# Interface mutations in a minibinder against a fungal cupin domain protein

The starting design is a 65-residue minibinder modelled with one strand and one helix against a putative cupin domain protein from Dothideomycetes. All structures and binding effects described here are computed, and none is measured.

Target sequence, possibly one domain of the protein: MESATGQIEPEAYWVKPTPHVPNSRLPILVYRDALKDTSPENILATIEPNGWLKGGQWKAYYVAHFHSNAHECYGVIKGSNVYLLGKSDIDPDVDEEGQAYGLKLFVQKGDVFVFPAGIAHASFEAKDDYEFVGLYPDRLLDKQAEIIKRPLKATKTD

Starting design: MIASKKYRLSDEEARQLVRDVMQLADRMAEAGIDDRIIQVKRRKSDDGKDVIITVSTYELGEDVQ

Co-folded model of the target and the binder:
């Protein structure tokens, strides 16, 4: 059976640096409802062939963290979560001009999303036993600011 | 896990540590070291006065969050 994850164009979001978080000039990418079979086995079979390697299978984690040199990809198995992205719990809510730091991003079962190296992330509000598979690029290429590995296949011209 | 170290730092020291870690990541990339991941966790200390930072390094492919 062909995957339902073919030519999905992702949503893209950017977050600026904060006093405590470097973030990235590369975007956060969200592929909504990209997985019809959300079993861990299918998530891995769908994403790993596109240059990703399983990091783990995890539940909601509320401590803000980032990876300095690795992009991450999450495939959502079940439940939902609002992530707080691009901001730590010790950053102010707004910059000196009153513009917000960070982004709250809702994801749910069937979504796939990628965040670049340097982007802080933590659960803000997880529901229904939120669980996901996390993956890293199979080769770390954190110096190519213009390129994010895409976890889902495009057409062969991509 | 290759290494992990926890720090209890002032706000300014924490900001400096993050800059240092990002610079380390750049040096690793320049040296062609791309098989290990640097993770930075941080939170407020229980008394709210300090920043707790854990810097961990582990091999790509380890099952660690």
């Amino acid at each position: 059976m062909e995957s339902a994850t073919g030519q999905i164009e992702p949503e893209a979001y950017w977050v600026k640096p904060t006093p405590h978080v470097p973030n990235s000039r590369l975007p956060i990418l969200v592929y909504r409802d990209a997985l019809k079979d959300t079993s861990p086995e299918n998530i891995l079979a769908t994403i790993e062939p596109n240059g990703w390697l399983k990091g783990g299978q995890w539940k909601a984690y509320y401590v803000a963290h980032f990876h300095s040199n690795a992009h991450e990809c999450y495939g959502v198995i079940k439940g939902s979560n609002v992530y707080l992205l691009g901001k730590s719990d010790i950053d102010p809510d707004v910059d000196e001009e009153g513009q917000a730091y960070g982004l709250k991003l809702f994801v749910q079962k069937g979504d796939v999303f990628v965040f670049p190296a340097g982007i802080a992330h933590a659960s803000f509000e997880a529901k229904d036993d939120y669980e996901f598979v996390g993956l890293y690029p199979d080769r770390l290429l954190d110096k190519q600011a213009e390129i994010i590995k895409r976890p889902l296949k495009a057409t062969k011209t991509d | 896990m290759i290494a992990s170290k926890k720090y209890r730092l002032s706000d300014e020291e924490a900001r400096q540590l993050v800059r240092d870690v990002m610079q380390l990541a750049d040096r690793m990339a320049e040296a062609g070291i791309d098989d290990r991941i640097i993770q930075v966790k941080r939170r407020k200390s229980d008394d709210g006065k300090d920043v707790i930072i854990t810097v961990s390094t582990y091999e790509l492919g380890e099952d660690v969050q």

The binder's second strand pairs with the target through backbone hydrogen bonds from I38, V40 and R42 to target S68, F66 and A64, respectively. The binder side chains I37, Q39 and K41 cover a surface that includes target Y61, H65, H67 and Y136. Alongside, the first helix lies against the target's P19–P22 loop, while the third strand and tail reach target Y136 and W58.

## 1. I37H

Binder I37, early in the second strand, rests on target H67, A70, Y136 and L140. By the model's reckoning, the I37H mutant binds more weakly than the starting design, which remains the working design. The mutant cannot be placed reliably, so its contacts are unknown. A flat imidazole may fit poorly where a branched chain sat.

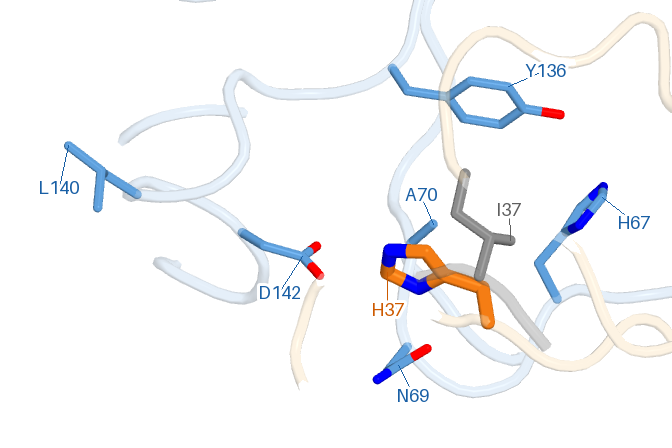
I37H beside target H67, A70, Y136 and L140, with the old side chain gray, the new one orange and target residues blue. Dashes in these pictures mark polar contacts in a single prediction; the text follows the consensus of the predictions, so the two can differ.

## 2. S10N

Binder S10 lies in the loop before the first helix and makes no lasting target contact. Were the binder to take on S10N, the predicted result would be improved binding, and the mutation is carried forward. N10 is equally detached, although binder Q65 gains a hydrogen bond to the backbone of target K59. The local contacts do not explain the gain.

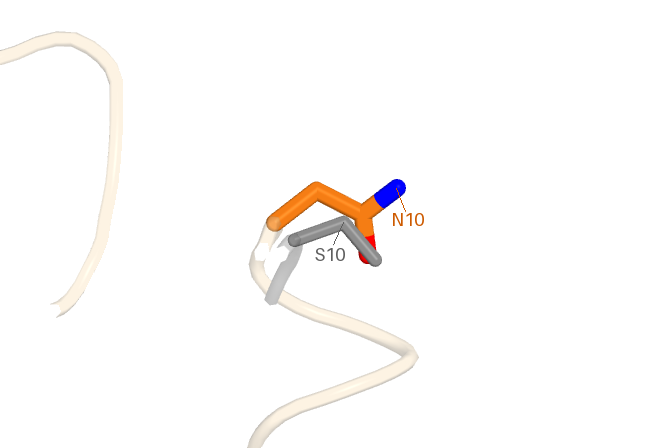
S10N, with no target residue near enough to draw.

## 3. I37Y

In the working design, binder I37 touches target H67, A70 and Y136. Against that design, I37Y likely loses heavily on binding, and it is dropped. No dependable bound arrangement emerges. As with histidine, a rigid ring may crowd this site next to the paired strands.

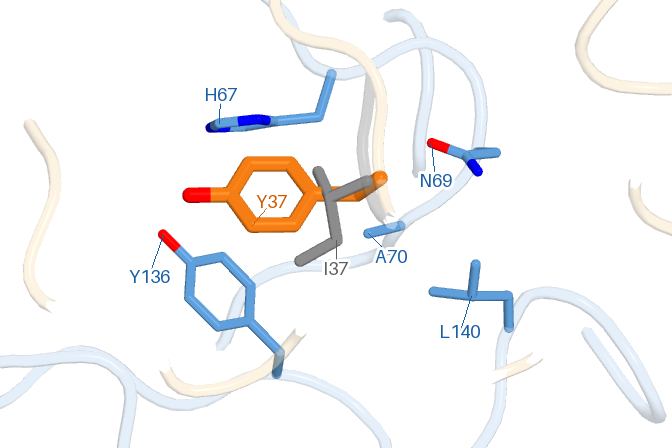
I37Y among target H67, N69, A70, Y136 and L140.

## 4. A29Y

Binder A29, in the first helix, has no persistent partner on the target. It would seem that A29Y leaves predicted affinity about where it was, so alanine stays. Y29 reaches target L141, D142 and K143 and hydrogen-bonds to D142. The cost of removing water from this charged loop may offset the added contact.

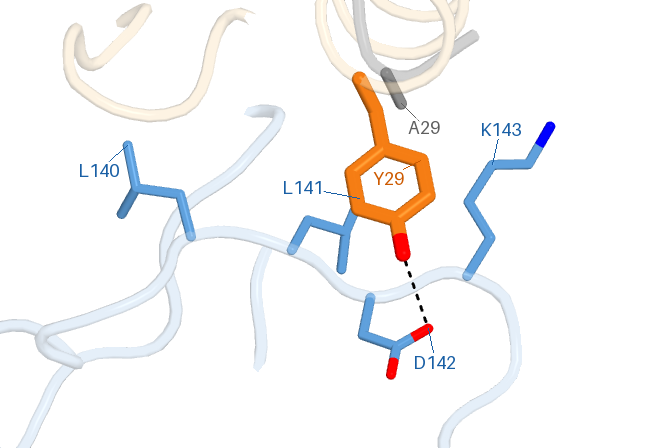
A29Y beside target L140, L141, D142 and K143.

## 5. R15Y+R36E+Y58P

Binder R15, in the helix, lies against target P19 and H20, and the backbone of loop residue R36 bonds to target N69. Binder Y58, in the third strand, hydrogen-bonds to target H67 and Y136. The triple mutant is predicted to be a far worse binder than the working design and is discarded. Its placement is uncertain. Proline removes the tyrosine hydroxyl and a backbone NH useful in a sheet, making it a plausible cause, but its effect is not isolated.

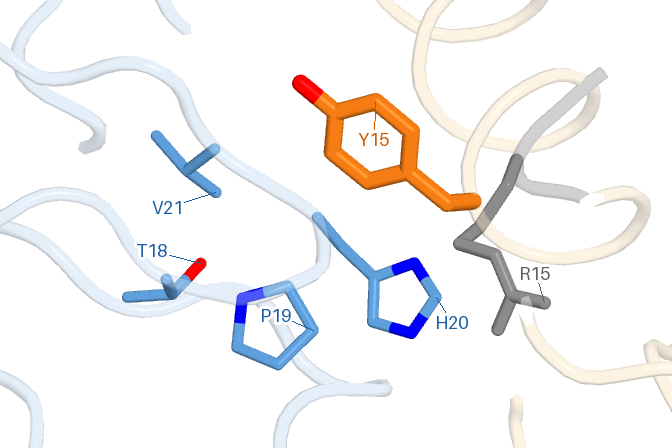
R15Y beside target T18, P19, H20 and V21.

## 6. Q39I

Binder Q39, in the pairing strand, contacts target H65 and H67 and hydrogen-bonds to the latter. The model rates Q39I a weaker binder than the working design, and glutamine stays. No trustworthy complex is obtained. Isoleucine lacks an amide and is shorter, so it probably suits the histidines less well.

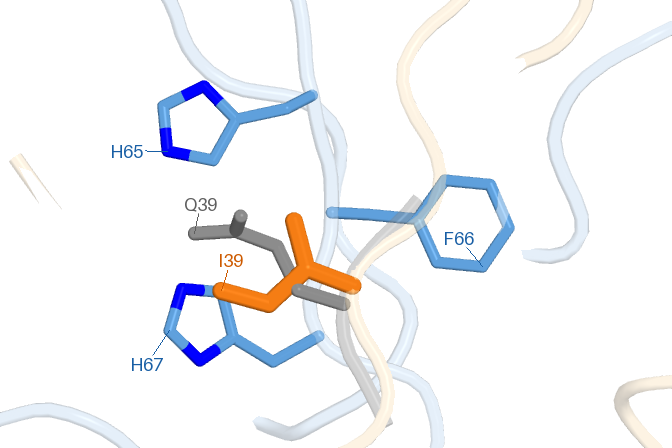
Q39I beside target H65, F66 and H67.

## 7. R42I

Binder R42 pairs with target A64 through its backbone, while its side chain touches target H20 and bonds to that residue's backbone. Were the binder to adopt R42I, the expected result would be a large improvement in binding. It joins S10N in the working design.

I42 keeps the strand pairing and settles against target S88 and I90, and binder D11 regains packing with target H20. A β-branched hydrophobic residue favors strand geometry and can bury surface against I90, which probably outweighs a hydrogen bond from a flexible arginine.

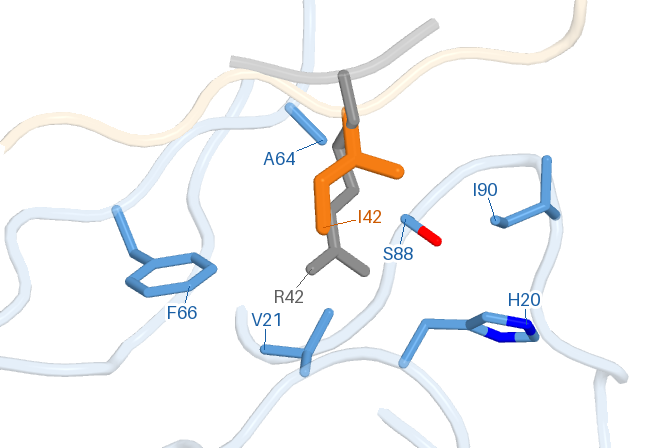
R42I among target H20, V21, A64, F66, S88 and I90.

## 8. A25L+D34G+V40S

Binder A25, in the helix, touches target S68, and loop residue D34 meets target L140 and L141. Binder V40 both pairs with and leans on target F66. Against the working design, this mutant likely loses on binding by a wide margin and is set aside.

L25 and G34 only graze those partners, while S40 retains its contacts. Binder I38 gains contact with target N69, but binder K44 loses its backbone bond to target D89. A looser loop or a polar serine against phenylalanine could contribute, though the effects cannot be separated.

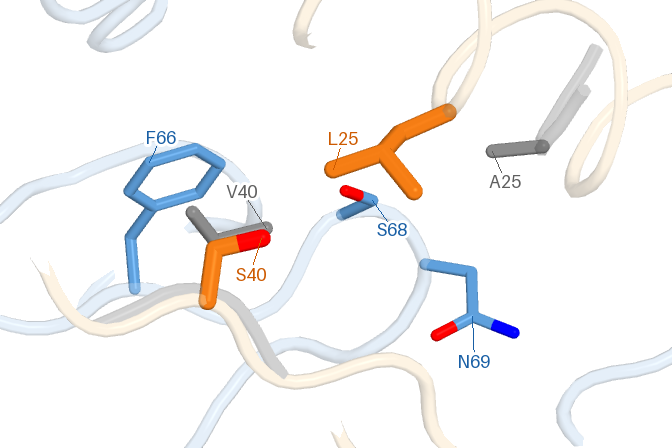
V40S and A25L beside target F66, S68 and N69.

## 9. M22Y+D34L+I37W

Binder M22, in the helix, spans target P22 and S68. Binder D34 meets target L140 and L141, and binder I37 covers target H67, A70 and Y136. These mutations appear to leave computed affinity far lower, and none is kept.

Y22 contacts target P22 and F66, L34 merely brushes target L140, and W37 adds L140 to isoleucine's partners. The helix gains contacts, but binder L60 loses target Y136. The larger rings may displace their neighbors, although no single mutation can be blamed.

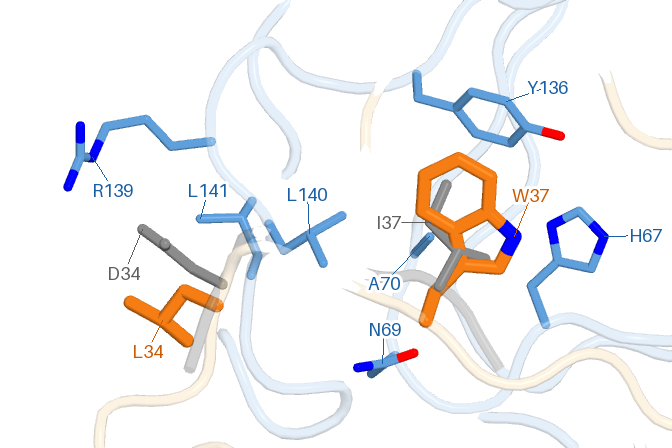
I37W and D34L near target H67, A70, Y136, L140 and L141.

## 10. M22H

Here binder M22, lying on target P22 and S68, changes alone. For this target, M22H is modelled as a worse binder than the working design and is not retained. H22 keeps only the P22 contact. A polar ring is probably a poorer partner for proline than an aliphatic side chain is.

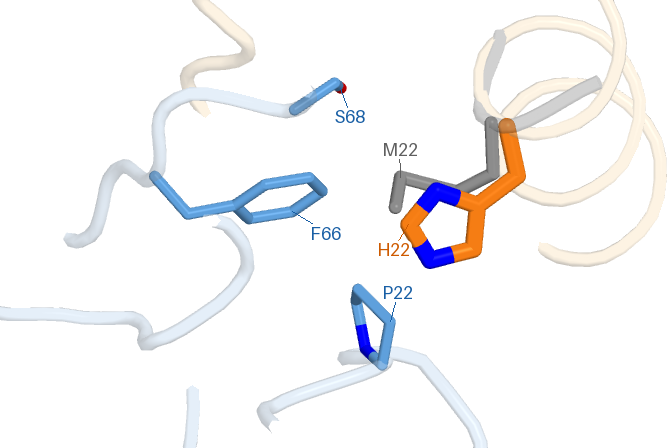
M22H beside target P22, F66 and S68.

## 11. V21I+I37V+Q65P

Binder V21, in the helix, scarcely reaches target S68, while binder I37 sits on target H67, A70 and Y136. The binder's terminal Q65 touches target W58 and Y61 and hydrogen-bonds to W58. By the model's reckoning, the mutant binds more weakly than the working design, which stands.

I21 remains marginal, V37 loses target Y136, and P65 keeps only a glancing contact with target W58. Reduced contact with either aromatic patch could account for the decline.

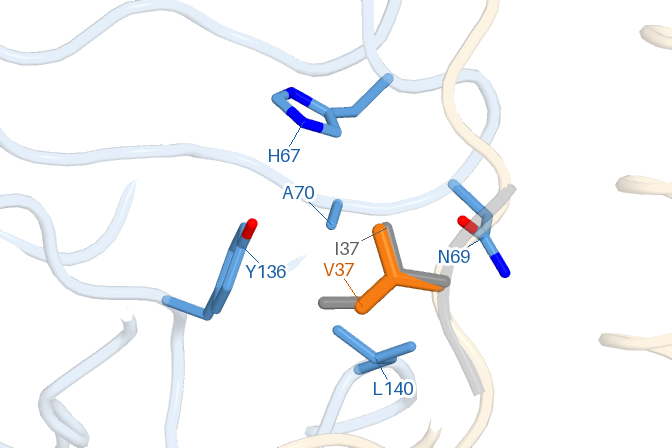
I37V among target H67, N69, A70, Y136 and L140.

## 12. D11S

Binder D11, at the start of the helix, lies against target H20 and hydrogen-bonds to it. Were the binder to take on D11S, the predicted result would be a large loss of binding, so aspartate stays. S11 has no stable target contact, and binder K44 loses its backbone bond to target D89. Serine's shorter reach and missing charge may matter near histidine, though the lost contacts alone need not explain so large an effect.

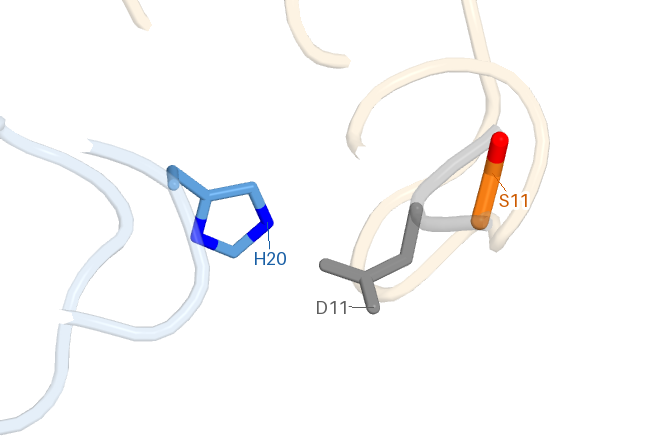
D11S beside target H20.

## 13. V21Y

Binder V21 sits at the edge of the interface, just brushing target S68. Against the working design, V21Y likely loses on binding and is dropped. Y21 engages the target no further, although binder V18 gains contact with target P22 and F66, and binder A25 with target N69. These contacts do not explain the loss.

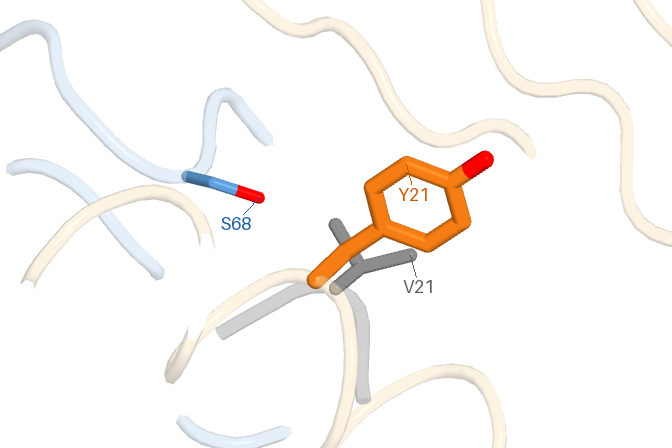
V21Y near target S68.

## 14. D34F+I37N+V64I

Binder D34 touches target L140 and L141, and binder I37 touches target H67, A70 and Y136. In the binder's tail, V64 skims target G55, W58 and Y136. It would seem that the combination leaves modelled affinity roughly unchanged, and it is not adopted.

F34 contacts target L140, and I64 stays peripheral. N37 hydrogen-bonds to target S68 and the N69 backbone, and binder Y58 gains packing with target H67. Binder D11, A25 and R36 each give up contact. A compact amide at position 37 may trade hydrophobic packing for hydrogen bonds, although the accompanying mutations could mask a cost.

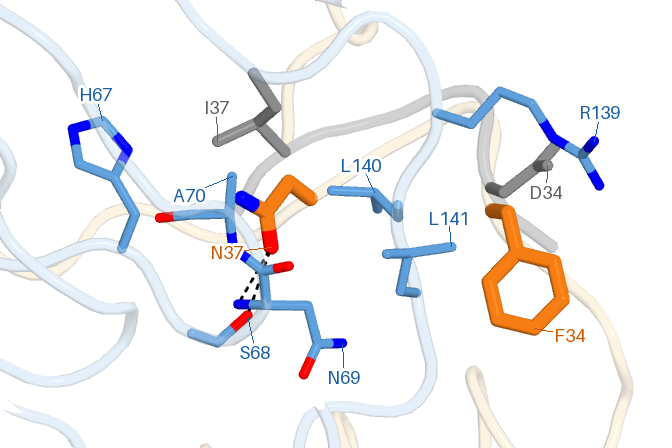
I37N and D34F near target H67, S68, N69, A70, L140 and L141.

## 15. R36E

Binder R36 hydrogen-bonds to target N69 through its backbone. The R36E mutant is predicted to bind about as well as the working design, which keeps arginine. E36 makes the same bond, probably explaining why charge reversal is tolerated. This points toward R15Y or Y58P in mutant 5, though the background differs.

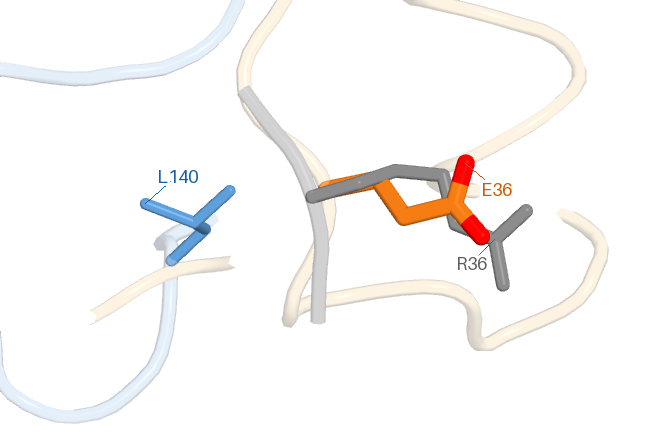
R36E near target L140.

## 16. R15H+V40T+K44R

Binder R15 rests on target P19 and H20, and binder V40 pairs with target F66. Further along that strand, K44 touches target I90 and bonds through its backbone to target D89. The model rates this mutant about equal to the working design, which is unchanged.

H15 bonds to the backbone of target P19, T40 preserves valine's contacts, and R44 keeps target I90 but loses D89. Threonine's valine-like shape may explain its fit. Binder D11 also loses its contacts with target H20, so either the new interactions compensate or the D11S penalty has an additional source.

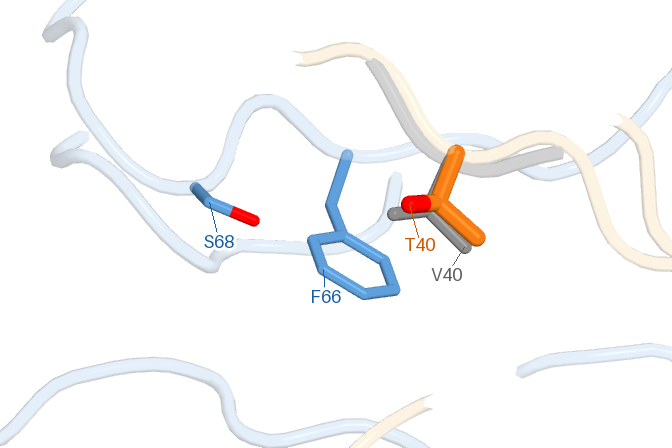
V40T beside target F66 and S68.

## 17. M22V+D34K+L60V

Binder M22 contacts target P22 and S68, and binder D34 contacts target L140 and L141. In the binder's tail, L60 lies on target L53, Y136 and L140. Were the binder to take on all three mutations, the expected result would be improved binding, and they are carried forward.

V22 keeps target P22, V60 keeps target Y136 and L140, and K34 only grazes L140. Binder I38 gains contact with target N69. Smaller side chains may let the strand seat more closely, but the contacts offer no firm explanation, and the credit belongs to the set.

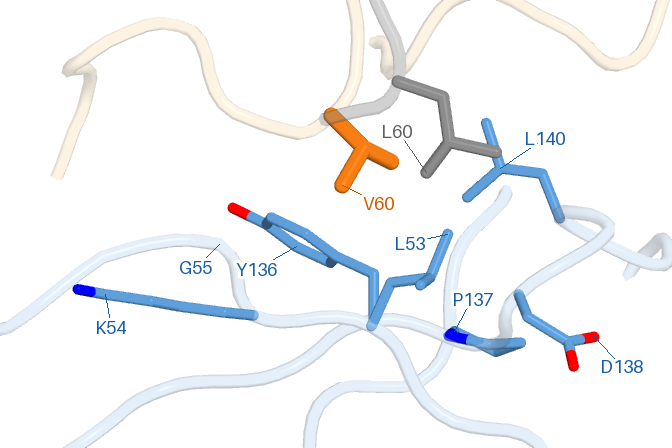
L60V among target L53, Y136, D138 and L140.

## The final design and what the target favors

The best design carries S10N+M22V+D34K+R42I+L60V. It is predicted to bind far better than the starting design, with a confidently modelled interface.

Final sequence: MIASKKYRLNDEEARQLVRDVVQLADRMAEAGIKDRIIQVKIRKSDDGKDVIITVSTYEVGEDVQ

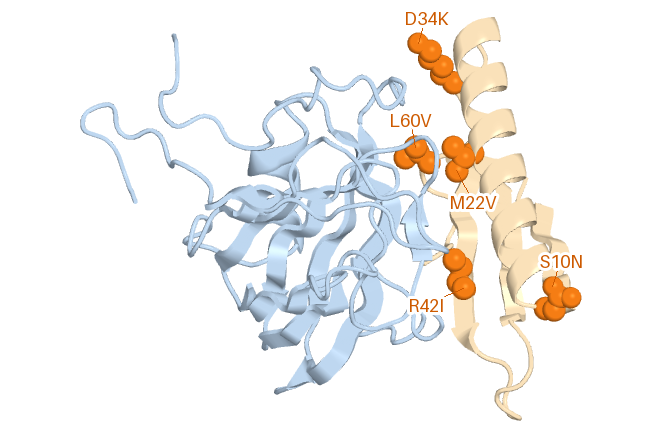
The final complex, with the target pale blue, the binder pale orange and side chains that differ from the start as orange spheres.

The predictions favor a binder strand whose backbone at positions 38, 40 and 42 pairs with target S68, F66 and A64. On that strand, they favor isoleucine at 42 against target I90, glutamine at 39 beside target H65 and H67, and isoleucine at 37 against target Y136. Valine suits binder position 40. Threonine at 40 and asparagine at 37 appear tolerable, though only tested in combinations.

Around the strand, the predictions favor binder N10, D11 near target H20, and compact aliphatic residues at 22 and 60, introduced together with K34. They also support keeping binder Y58 and Q65 against the target's aromatic residues, on evidence from combined mutations only. Binder positions 29 and 36 accept the changes tried without benefit. The changes to avoid are rings at binder positions 21, 22 and 37, isoleucine at 39, serine at 11 and probably proline at 58.